Substitutions in a minibinder against a Coprobacillaceae TetR/AcrR family regulator

The target was a TetR/AcrR family transcriptional regulator from Coprobacillaceae.

Target sequence: MKKEAKKRLYESTLELLKESDYENLTIGKICHNADLSRQSFYLHYRSKDEVLKEIYFNLFKYTYLDRIEDKDYIESDDFIMKVIDVYEAHATIFITLEKWYYQDFLSQEKQRFLEEVSLREFDNPFIQKYFKYFLISFLTPLHYIMMGWLNGDKKESKQELQSIIKTFVYHK

Starting binder sequence: MTFKEKLDEYLEDVPKLTDAEASQRLQDLFVDELRRLAGKGTFAETMDAFFRADKADKKMRAIKAAQR

A model of the two together, with the target as the first chain:
């Protein structure tokens, strides 16, 4: 019951983000599309921003973190192509979330958001602290290269983009 | 000397160290290795450093727990 309503609100928001700008997305529209009340929304989320944060966390996790422990995979051509394919397949969502982020960039919200999505991998707090910043420093160039490609009308082929990433991010 | 070898030597010394000394020395070895890799180490090399430091931390804590 509660899990079903929360899932419907999440999926409704995701659907609407594929077709409209964040600025035009209201809690009323999310609820209408989910066939739920506004009261039902507030039982699960404090704001639409909280839903967007969850969507970003899940997309980030799917893109980068599913096999982060497999160091051979993360350095493989297959992983780089997965990153490219995910950004292409979800371009509208990434562009919408970047508009939201970019508009808040002067307030340093983007840096705080990346810190909040960092995974806990290690029990030792000192090691975990360095791991968080390692992931930020490794993944940030990938994200900005991908956003540059999406915002530049994808002029480079996927093969060219893969070569660029190997050269400048992987030093290969 | 490889990072693995440095950690192995560290672990041999742990029984002679206080908890604070053991923790600090591991942190120093770990940060030194990350600095060596910075800007030139592959993702895999850096992840290996994290996993080796984690493994050494767990061994250090087990050694200290056994001394209590």
């Amino acid at each position: 019951m509660k899990k079903e309503a929360k899932k419907r609100l999440y999926e409704s928001t995701l659907e609407l983000l594929k077709e409209s700008d964040y600025e035009n997305l209201t809690i009323g529209k999310i609820c209408h599309n989910a066939d739920l009340s506004r009261q039902s929304f507030y039982l699960h989320y404090r704001s639409k921003d909280e839903v967007l944060k969850e969507i970003y966390f899940n997309l980030f996790k799917y893109t980068y973190l599913d096999r982060i422990e497999d160091k051979d995979y993360i350095e493989s051509d297959d992983f780089i192509m997965k990153v490219i394919d995910v950004y292409e397949a979800h371009a509208t969502i990434f562009i919408t979330l970047e508009k939201w982020y970019y508009q808040d960039f002067l307030s340093q919200e983007k840096q705080r958001f990346l810190e909040e999505v960092s995974l806990r991998e290690f029990d030792n707090p000192f090691i975990q602290k360095y791991f968080k910043y390692f992931l930020i420093s490794f993944l940030t160039p990938l994200h900005y290269i991908m956003m540059g490609w999406l915002n530049g009308d994808k002029k480079e082929s996927k093969q060219e983009l893969q070569s660029i990433i190997k050269t400048f991010v992987y030093h290969k | 000397m490889t990072f693995k070898e440095k950690l192995d030597e560290y672990l041999e010394d742990v029984p002679k160290l206080t908890d604070a000394e053991a923790s600090q020395r591991l942190q120093d070895l770990f940060v030194d290795e990350l600095r060596r890799l910075a800007g030139k180490g592959t993702f895999a090399e850096t992840m290996d450093a994290f996993f080796r430091a984690d493994k050494a931390d767990k061994k250090m804590r087990a050694i200290k727990a056994a001394q209590r």

All structures and binding outcomes described here were computational predictions, and none was measured.

The first variant, p.Ala53Gln in the binder's third helix, ranked far lower than the starting sequence, which remained the parent. Alanine had only grazed target Ile127, and with glutamine the binder could not be placed reliably. A longer, polar side chain may have lacked room there.

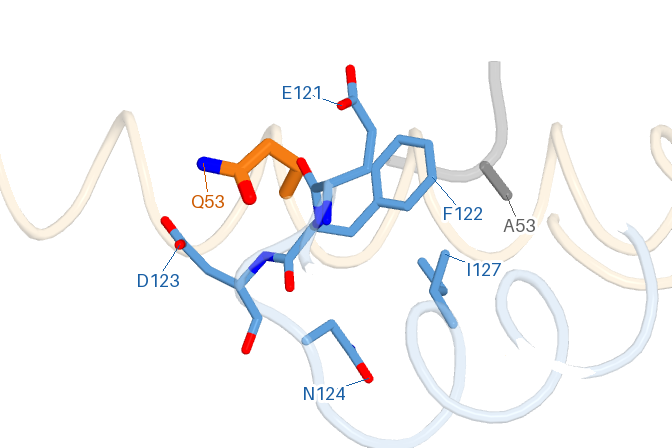
Binder p.Ala53Gln, overlaid on the parent's pose near target Phe122, Asn124 and Ile127, with the old side chain gray, the new one orange and target residues blue. Only one of the repeated predictions is pictured each time, with dashes for its possible hydrogen bonds; the text counts only contacts that most of the models share.

Combining p.Phe43Ser, p.Phe50Tyr and p.Ala53Phe in the third helix gave a much lower rank. Phe43 had rested against target Ile68, Ile74, Glu75, Phe134 and Phe138, of which serine kept only Phe138. Tyr50 hydrogen-bonded to the backbone of target Tyr130 but lost Phe122, while Phe53 reached target Asn124, Phe126 and Ile127. Binder Asp54 and Asp57 also approached the like charge of target Asp123. Lost hydrophobic contact, crowding and repulsion could each have contributed.

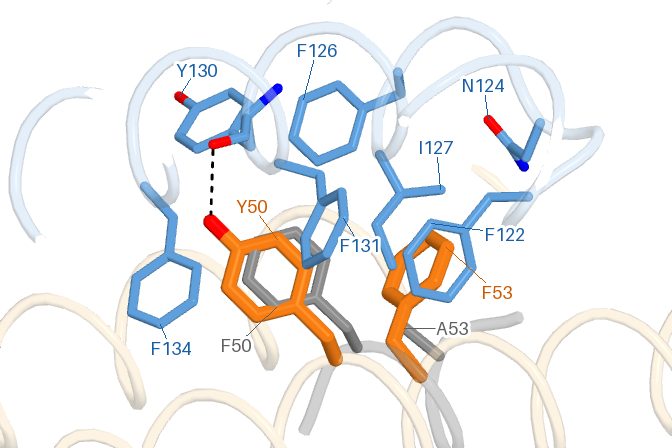
Binder p.Phe50Tyr and p.Ala53Phe among target Phe122, Phe126, Ile127, Tyr130, Phe131 and Phe134.

A variant with p.Phe30Tyr, p.Ala44Ser and p.Met47Ile ranked lower. In the second helix, Tyr30 hydrogen-bonded to the target backbone at Phe126 and Ile127 but gave up contact with Tyr130. In the third, Ser44 lost target Lys71 and the shorter, branched Ile47 lost target Phe131. The new hydrogen bonds apparently did not compensate for the reduced packing.

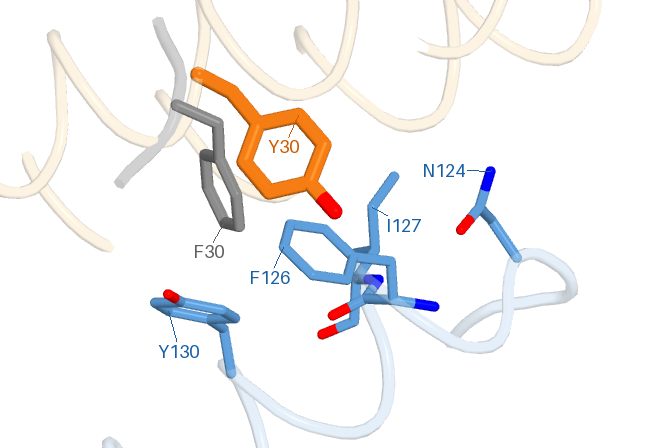
Binder p.Phe30Tyr beside target Phe126, Ile127 and Tyr130.

With p.Phe43Met alone, the rank was essentially unchanged, and the parent sequence was kept. Methionine lost target Ile68 but preserved the contacts with Ile74, Glu75, Phe134 and Phe138, along with the backbone hydrogen bond to Glu75. This suggested that a large hydrophobic side chain sufficed here, even without a ring.

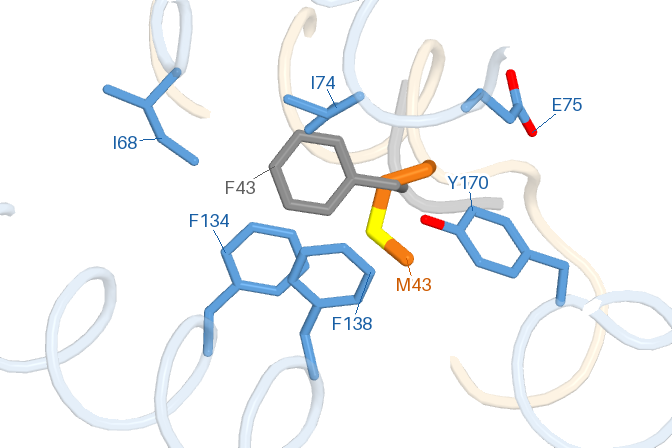
Binder p.Phe43Met near target Ile68, Ile74, Glu75, Phe134 and Phe138.

Together, p.Ala44Leu, p.Phe50Leu and p.Phe51Pro ranked far below the parent sequence. Leu44 kept alanine's contacts, but Leu50 no longer reached target Tyr130 or Phe134, and Pro51 lost target Glu69. Proline lacks a backbone amide hydrogen and may also have strained the third helix. The drop came despite a new salt bridge between binder Asp48 and target Lys71.

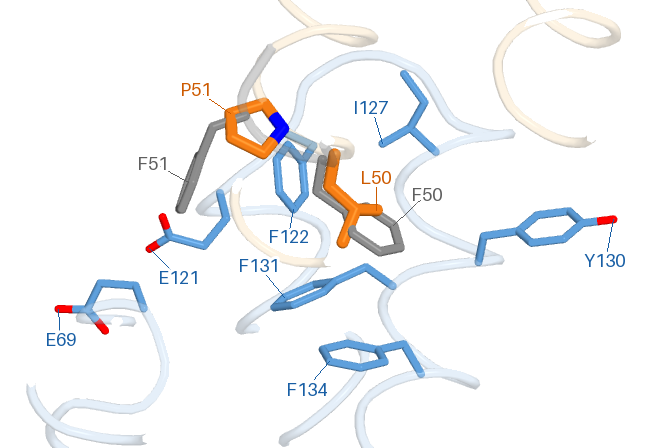
Binder p.Phe50Leu and p.Phe51Pro with target Glu69, Phe122, Tyr130, Phe131 and Phe134.

The combination of p.Gly39Gln, p.Met47Ile and p.Asp54Tyr ranked lower. Gln39, in the loop before the third helix, lost glycine's faint contact with target His171. Ile47 added target Ile68, and Tyr54 extended beyond target Phe122 to Asp123 and Ile127. However, binder Phe43 and Ala44 lost their backbone hydrogen bonds to target Glu75, suggesting that the start of the helix was less well seated.

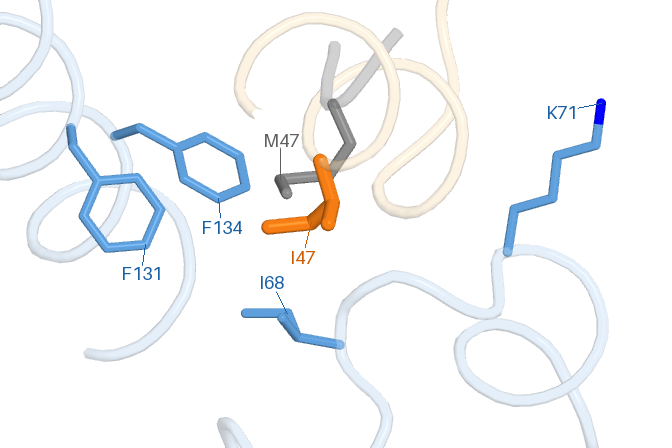
Binder p.Met47Ile near target Ile68, Lys71, Phe131 and Phe134.

The single substitution p.Gly39Ser ranked higher, and this variant became the parent sequence. Like glycine, serine only brushed target His171, so direct contact did not explain the gain. Elsewhere, binder Met47 reached target Glu69, and binder Asp48 formed a salt bridge with target Lys71. Serine may have restrained the loop and subtly repositioned the following helix.

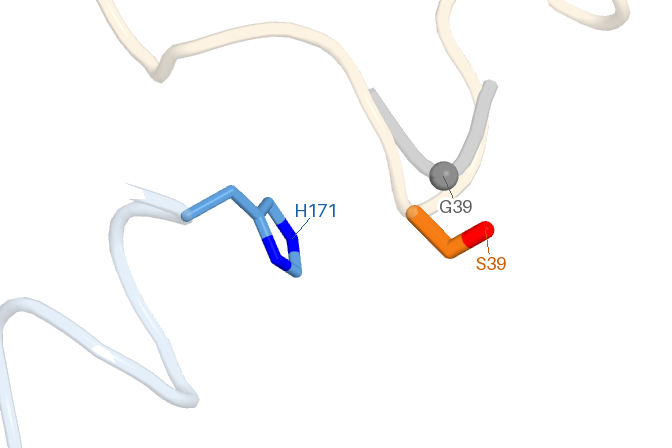
Binder p.Gly39Ser near target His171.

On this new parent, p.Phe30Tyr alone lowered the rank. The ring stayed against target Phe126 and Ile127 but lost Tyr130, and binder Phe50 lost target Phe122. Target Arg120 gained a salt bridge with binder Asp54 but also lay near the like charge of binder Lys58. The added hydroxyl seemed to disturb the fit of a largely nonpolar patch.

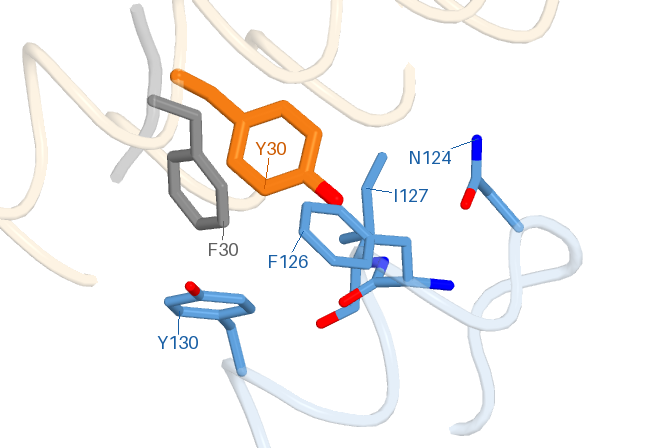
Binder p.Phe30Tyr next to target Asn124, Phe126, Ile127 and Tyr130.

Introduced by itself, p.Phe50Leu ranked below the parent sequence. Phenylalanine had spanned target Phe122, Ile127, Tyr130, Phe131 and Phe134, whereas leucine reached only Phe122 and Phe131. The salt bridge from binder Asp48 to target Lys71 also disappeared. Although hydrophobic, leucine was probably too small to fill this aromatic cluster.

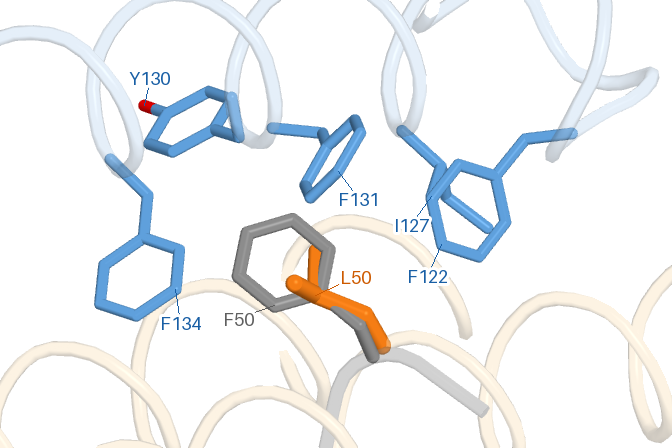
Binder p.Phe50Leu among target Phe122, Ile127, Tyr130, Phe131 and Phe134.

A variant carrying p.Gln27Glu, p.Asp48Lys and p.Asp54Ser ranked lower. Glu27, in the second helix, still touched target Phe126, and Ser54 still touched target Phe122. The charge reversal at binder position 48 removed the salt bridge and set lysine against target Lys71, while binder Ala44 lost its backbone hydrogen bond to target Glu75. The reversal was a plausible cause, but it was not tested alone.

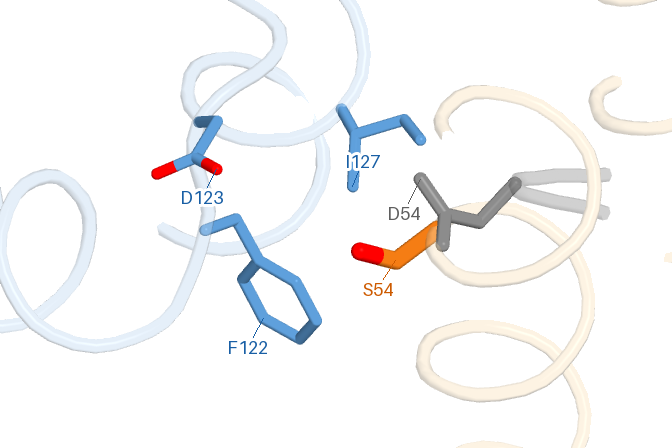
Binder p.Asp54Ser near target Phe122, Asp123 and Ile127.

With p.Ala44Val, p.Met47Gln and p.Phe50Leu, the rank fell steeply. Val44 kept the backbone hydrogen bond to target Glu75 and added packing there. Methionine had lain against target Glu69, Lys71, Phe131 and Phe134, but the polar Gln47 made only glancing contacts, and Leu50 retained just Phe131 and Phe134. The fall exceeded that for p.Phe50Leu alone, possibly because neighboring hydrophobic contacts were weakened together.

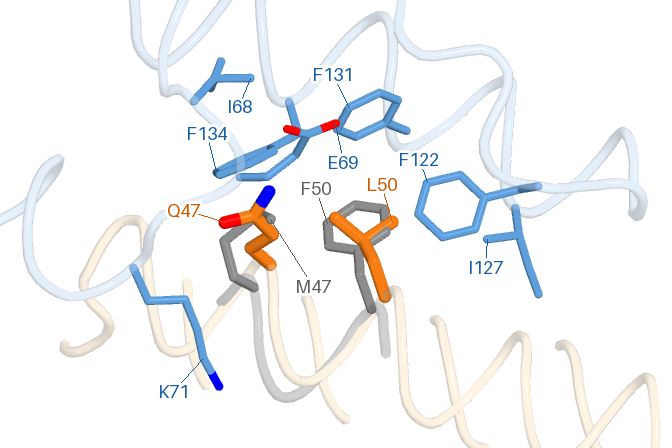
Binder p.Phe50Leu and p.Met47Gln with target Glu69, Lys71, Phe122, Phe131 and Phe134.

The loop substitution p.Gly41Lys ranked much lower. Glycine had made no persistent contact with the target, yet the lysine variant yielded no dependable binding arrangement. Contacts did not account for this. Glycine tolerates backbone angles that are unfavorable for other residues, and the turn into the third helix may have depended on that freedom.

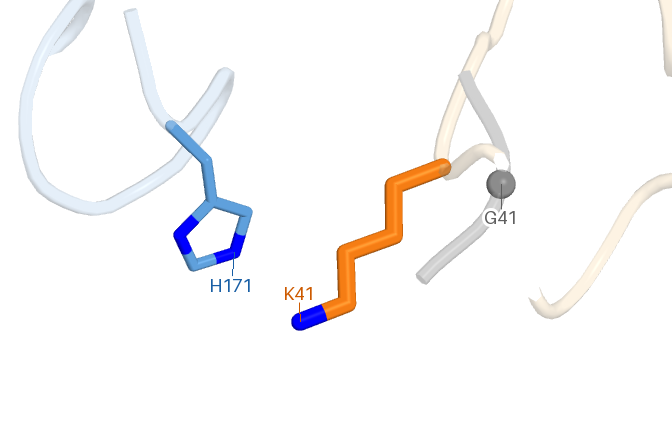
Binder p.Gly41Lys with target His171.

A lower rank followed p.Phe43Glu. Glutamate lost phenylalanine's contacts with target Lys71, Ile74 and Phe134, lying instead against Glu75, Phe138 and Tyr170 with a backbone hydrogen bond to Glu75. Binder Asp48 also lost its salt bridge. A carboxylate was probably ill suited to a hydrophobic site bordered by an acidic residue, where methionine had been tolerated.

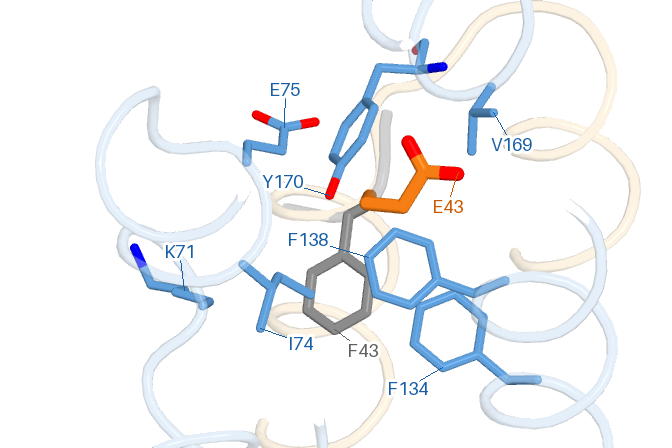
Binder p.Phe43Glu near target Lys71, Ile74, Glu75, Phe134, Phe138 and Tyr170.

The variant combining p.Phe30Tyr, p.Ser39Gly and p.Phe50Leu ranked far lower. Tyr30 kept phenylalanine's contacts this time and hydrogen-bonded to the backbone of target Ile127, and the Gly39 backbone bonded to target His171. Leu50 again lost target Ile127, Tyr130 and Phe134, and binder Val31 lost target Phe126. Each new residue had been the less favored choice in a single-substitution comparison, so their costs may have accumulated.

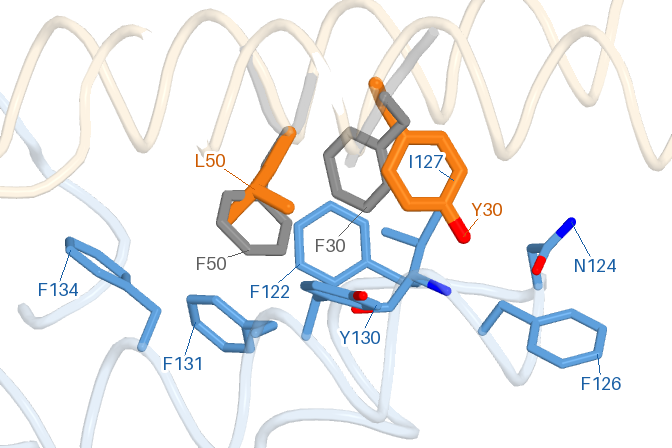
Binder p.Phe50Leu and p.Phe30Tyr among target Phe122, Phe126, Ile127, Tyr130, Phe131 and Phe134.

Immediately before the third helix, p.Thr42Leu ranked far below the parent sequence. Threonine had touched and hydrogen-bonded to target Glu75, whereas leucine made no lasting target contact. Binder Phe43 also lost its contact with target Lys71, and Asp48 its salt bridge. Threonine often caps the start of a helix, which leucine's side chain cannot do, so the cost may have been partly structural.

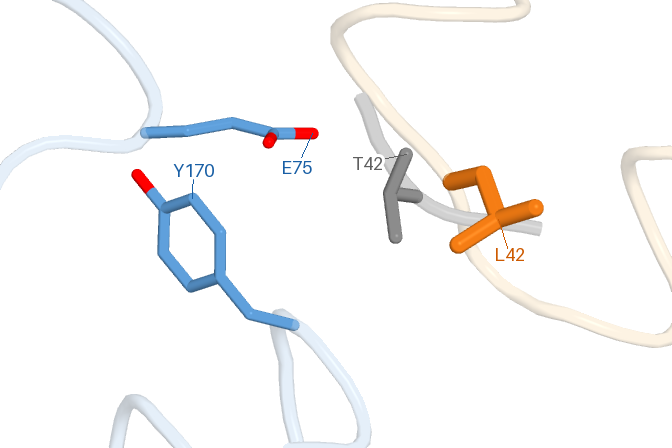
Binder p.Thr42Leu near target Glu75 and Tyr170.

A variant with p.Tyr10Trp, p.Ala44Val and p.Phe51Arg ranked higher and was carried forward as the parent sequence. Position 10, in the first helix, made no sustained target contact with either residue. Val44 added packing against target Glu75, and Arg51 exchanged contact with target Phe122 for a hydrogen bond to the backbone of Glu69, whose acidic surroundings may have suited a positive charge. No substitution could be credited individually. Binder Met47 lost target Glu69 and Phe134, and Thr42 lost its hydrogen bond to Glu75, which was therefore apparently dispensable.

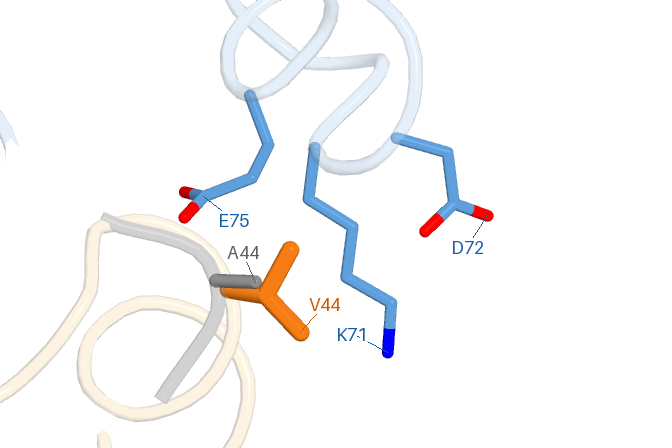
Binder p.Ala44Val beside target Lys71, Asp72 and Glu75.

Together, p.Ser39Gly, p.Val44Ala and p.Thr46Val ranked about level with that parent, which was retained. Gly39 lightly touched target His171, Ala44 kept valine's contacts with target Lys71 and Glu75, and Val46 met target Phe134 as the similarly shaped threonine had. Binder Met47 regained Phe134. Ser39 and Val44 thus seemed replaceable in this setting, although opposing effects could have canceled.

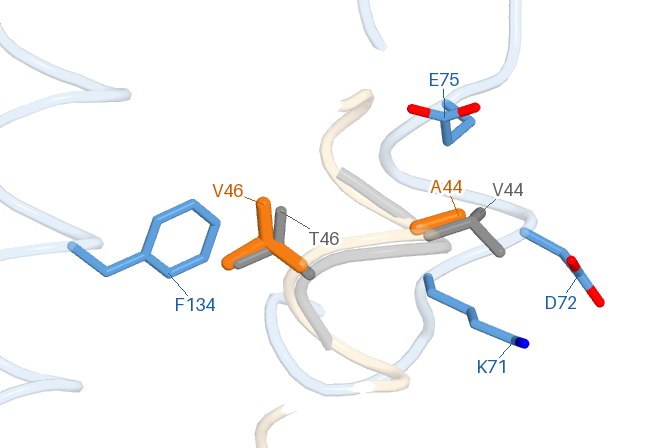
Binder p.Val44Ala and p.Thr46Val with target Lys71, Asp72, Glu75 and Phe134.

The best design overall carried p.Tyr10Trp, p.Gly39Ser, p.Ala44Val and p.Phe51Arg. It ranked higher than the starting sequence, and its interface was predicted with confidence.

Final binder sequence: MTFKEKLDEWLEDVPKLTDAEASQRLQDLFVDELRRLASKGTFVETMDAFRRADKADKKMRAIKAAQR

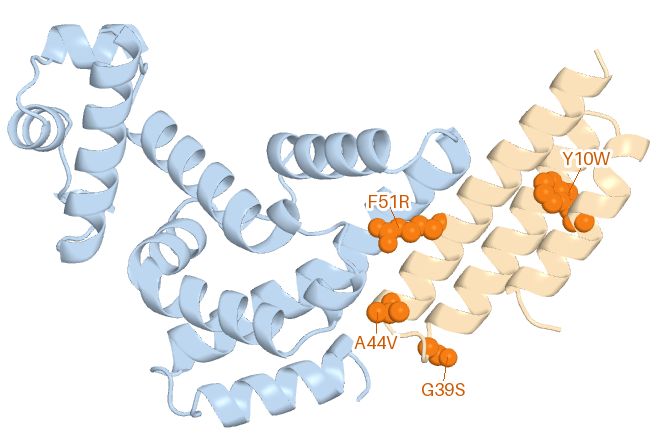
The final complex, with the target pale blue, the binder pale orange and side chains that differ from the start shown as orange spheres.

Overall, the predictions favored hydrophobic coverage of the target's aromatic surface. Binder position 50 was best served by phenylalanine, spanning target Phe122, Ile127, Tyr130, Phe131 and Phe134. Phenylalanine was also preferred at binder position 30, where it joined the untested Val31 and Leu34 in covering target Phe126 and Tyr130. Binder position 43 called for a large nonpolar side chain, phenylalanine or methionine, against target Ile74, Phe134 and Phe138. Methionine appeared to suit position 47, although alternatives were tested only in combinations.

At the polar edge, the favored arrangement had backbone hydrogen bonds from the start of the binder's third helix to target Glu75, with alanine or valine at position 44. The best design also paired binder Asp48 with target Lys71 and binder Arg51 with the backbone of target Glu69, though neither pairing was tested in isolation. The predictions further favored keeping Gly41, Thr42 and a small residue at position 53, with serine helpful at position 39 in at least one setting. They argued against tyrosine at position 30, lysine at 41, leucine at 42 or 50, an acidic residue at 43 and larger side chains at 53.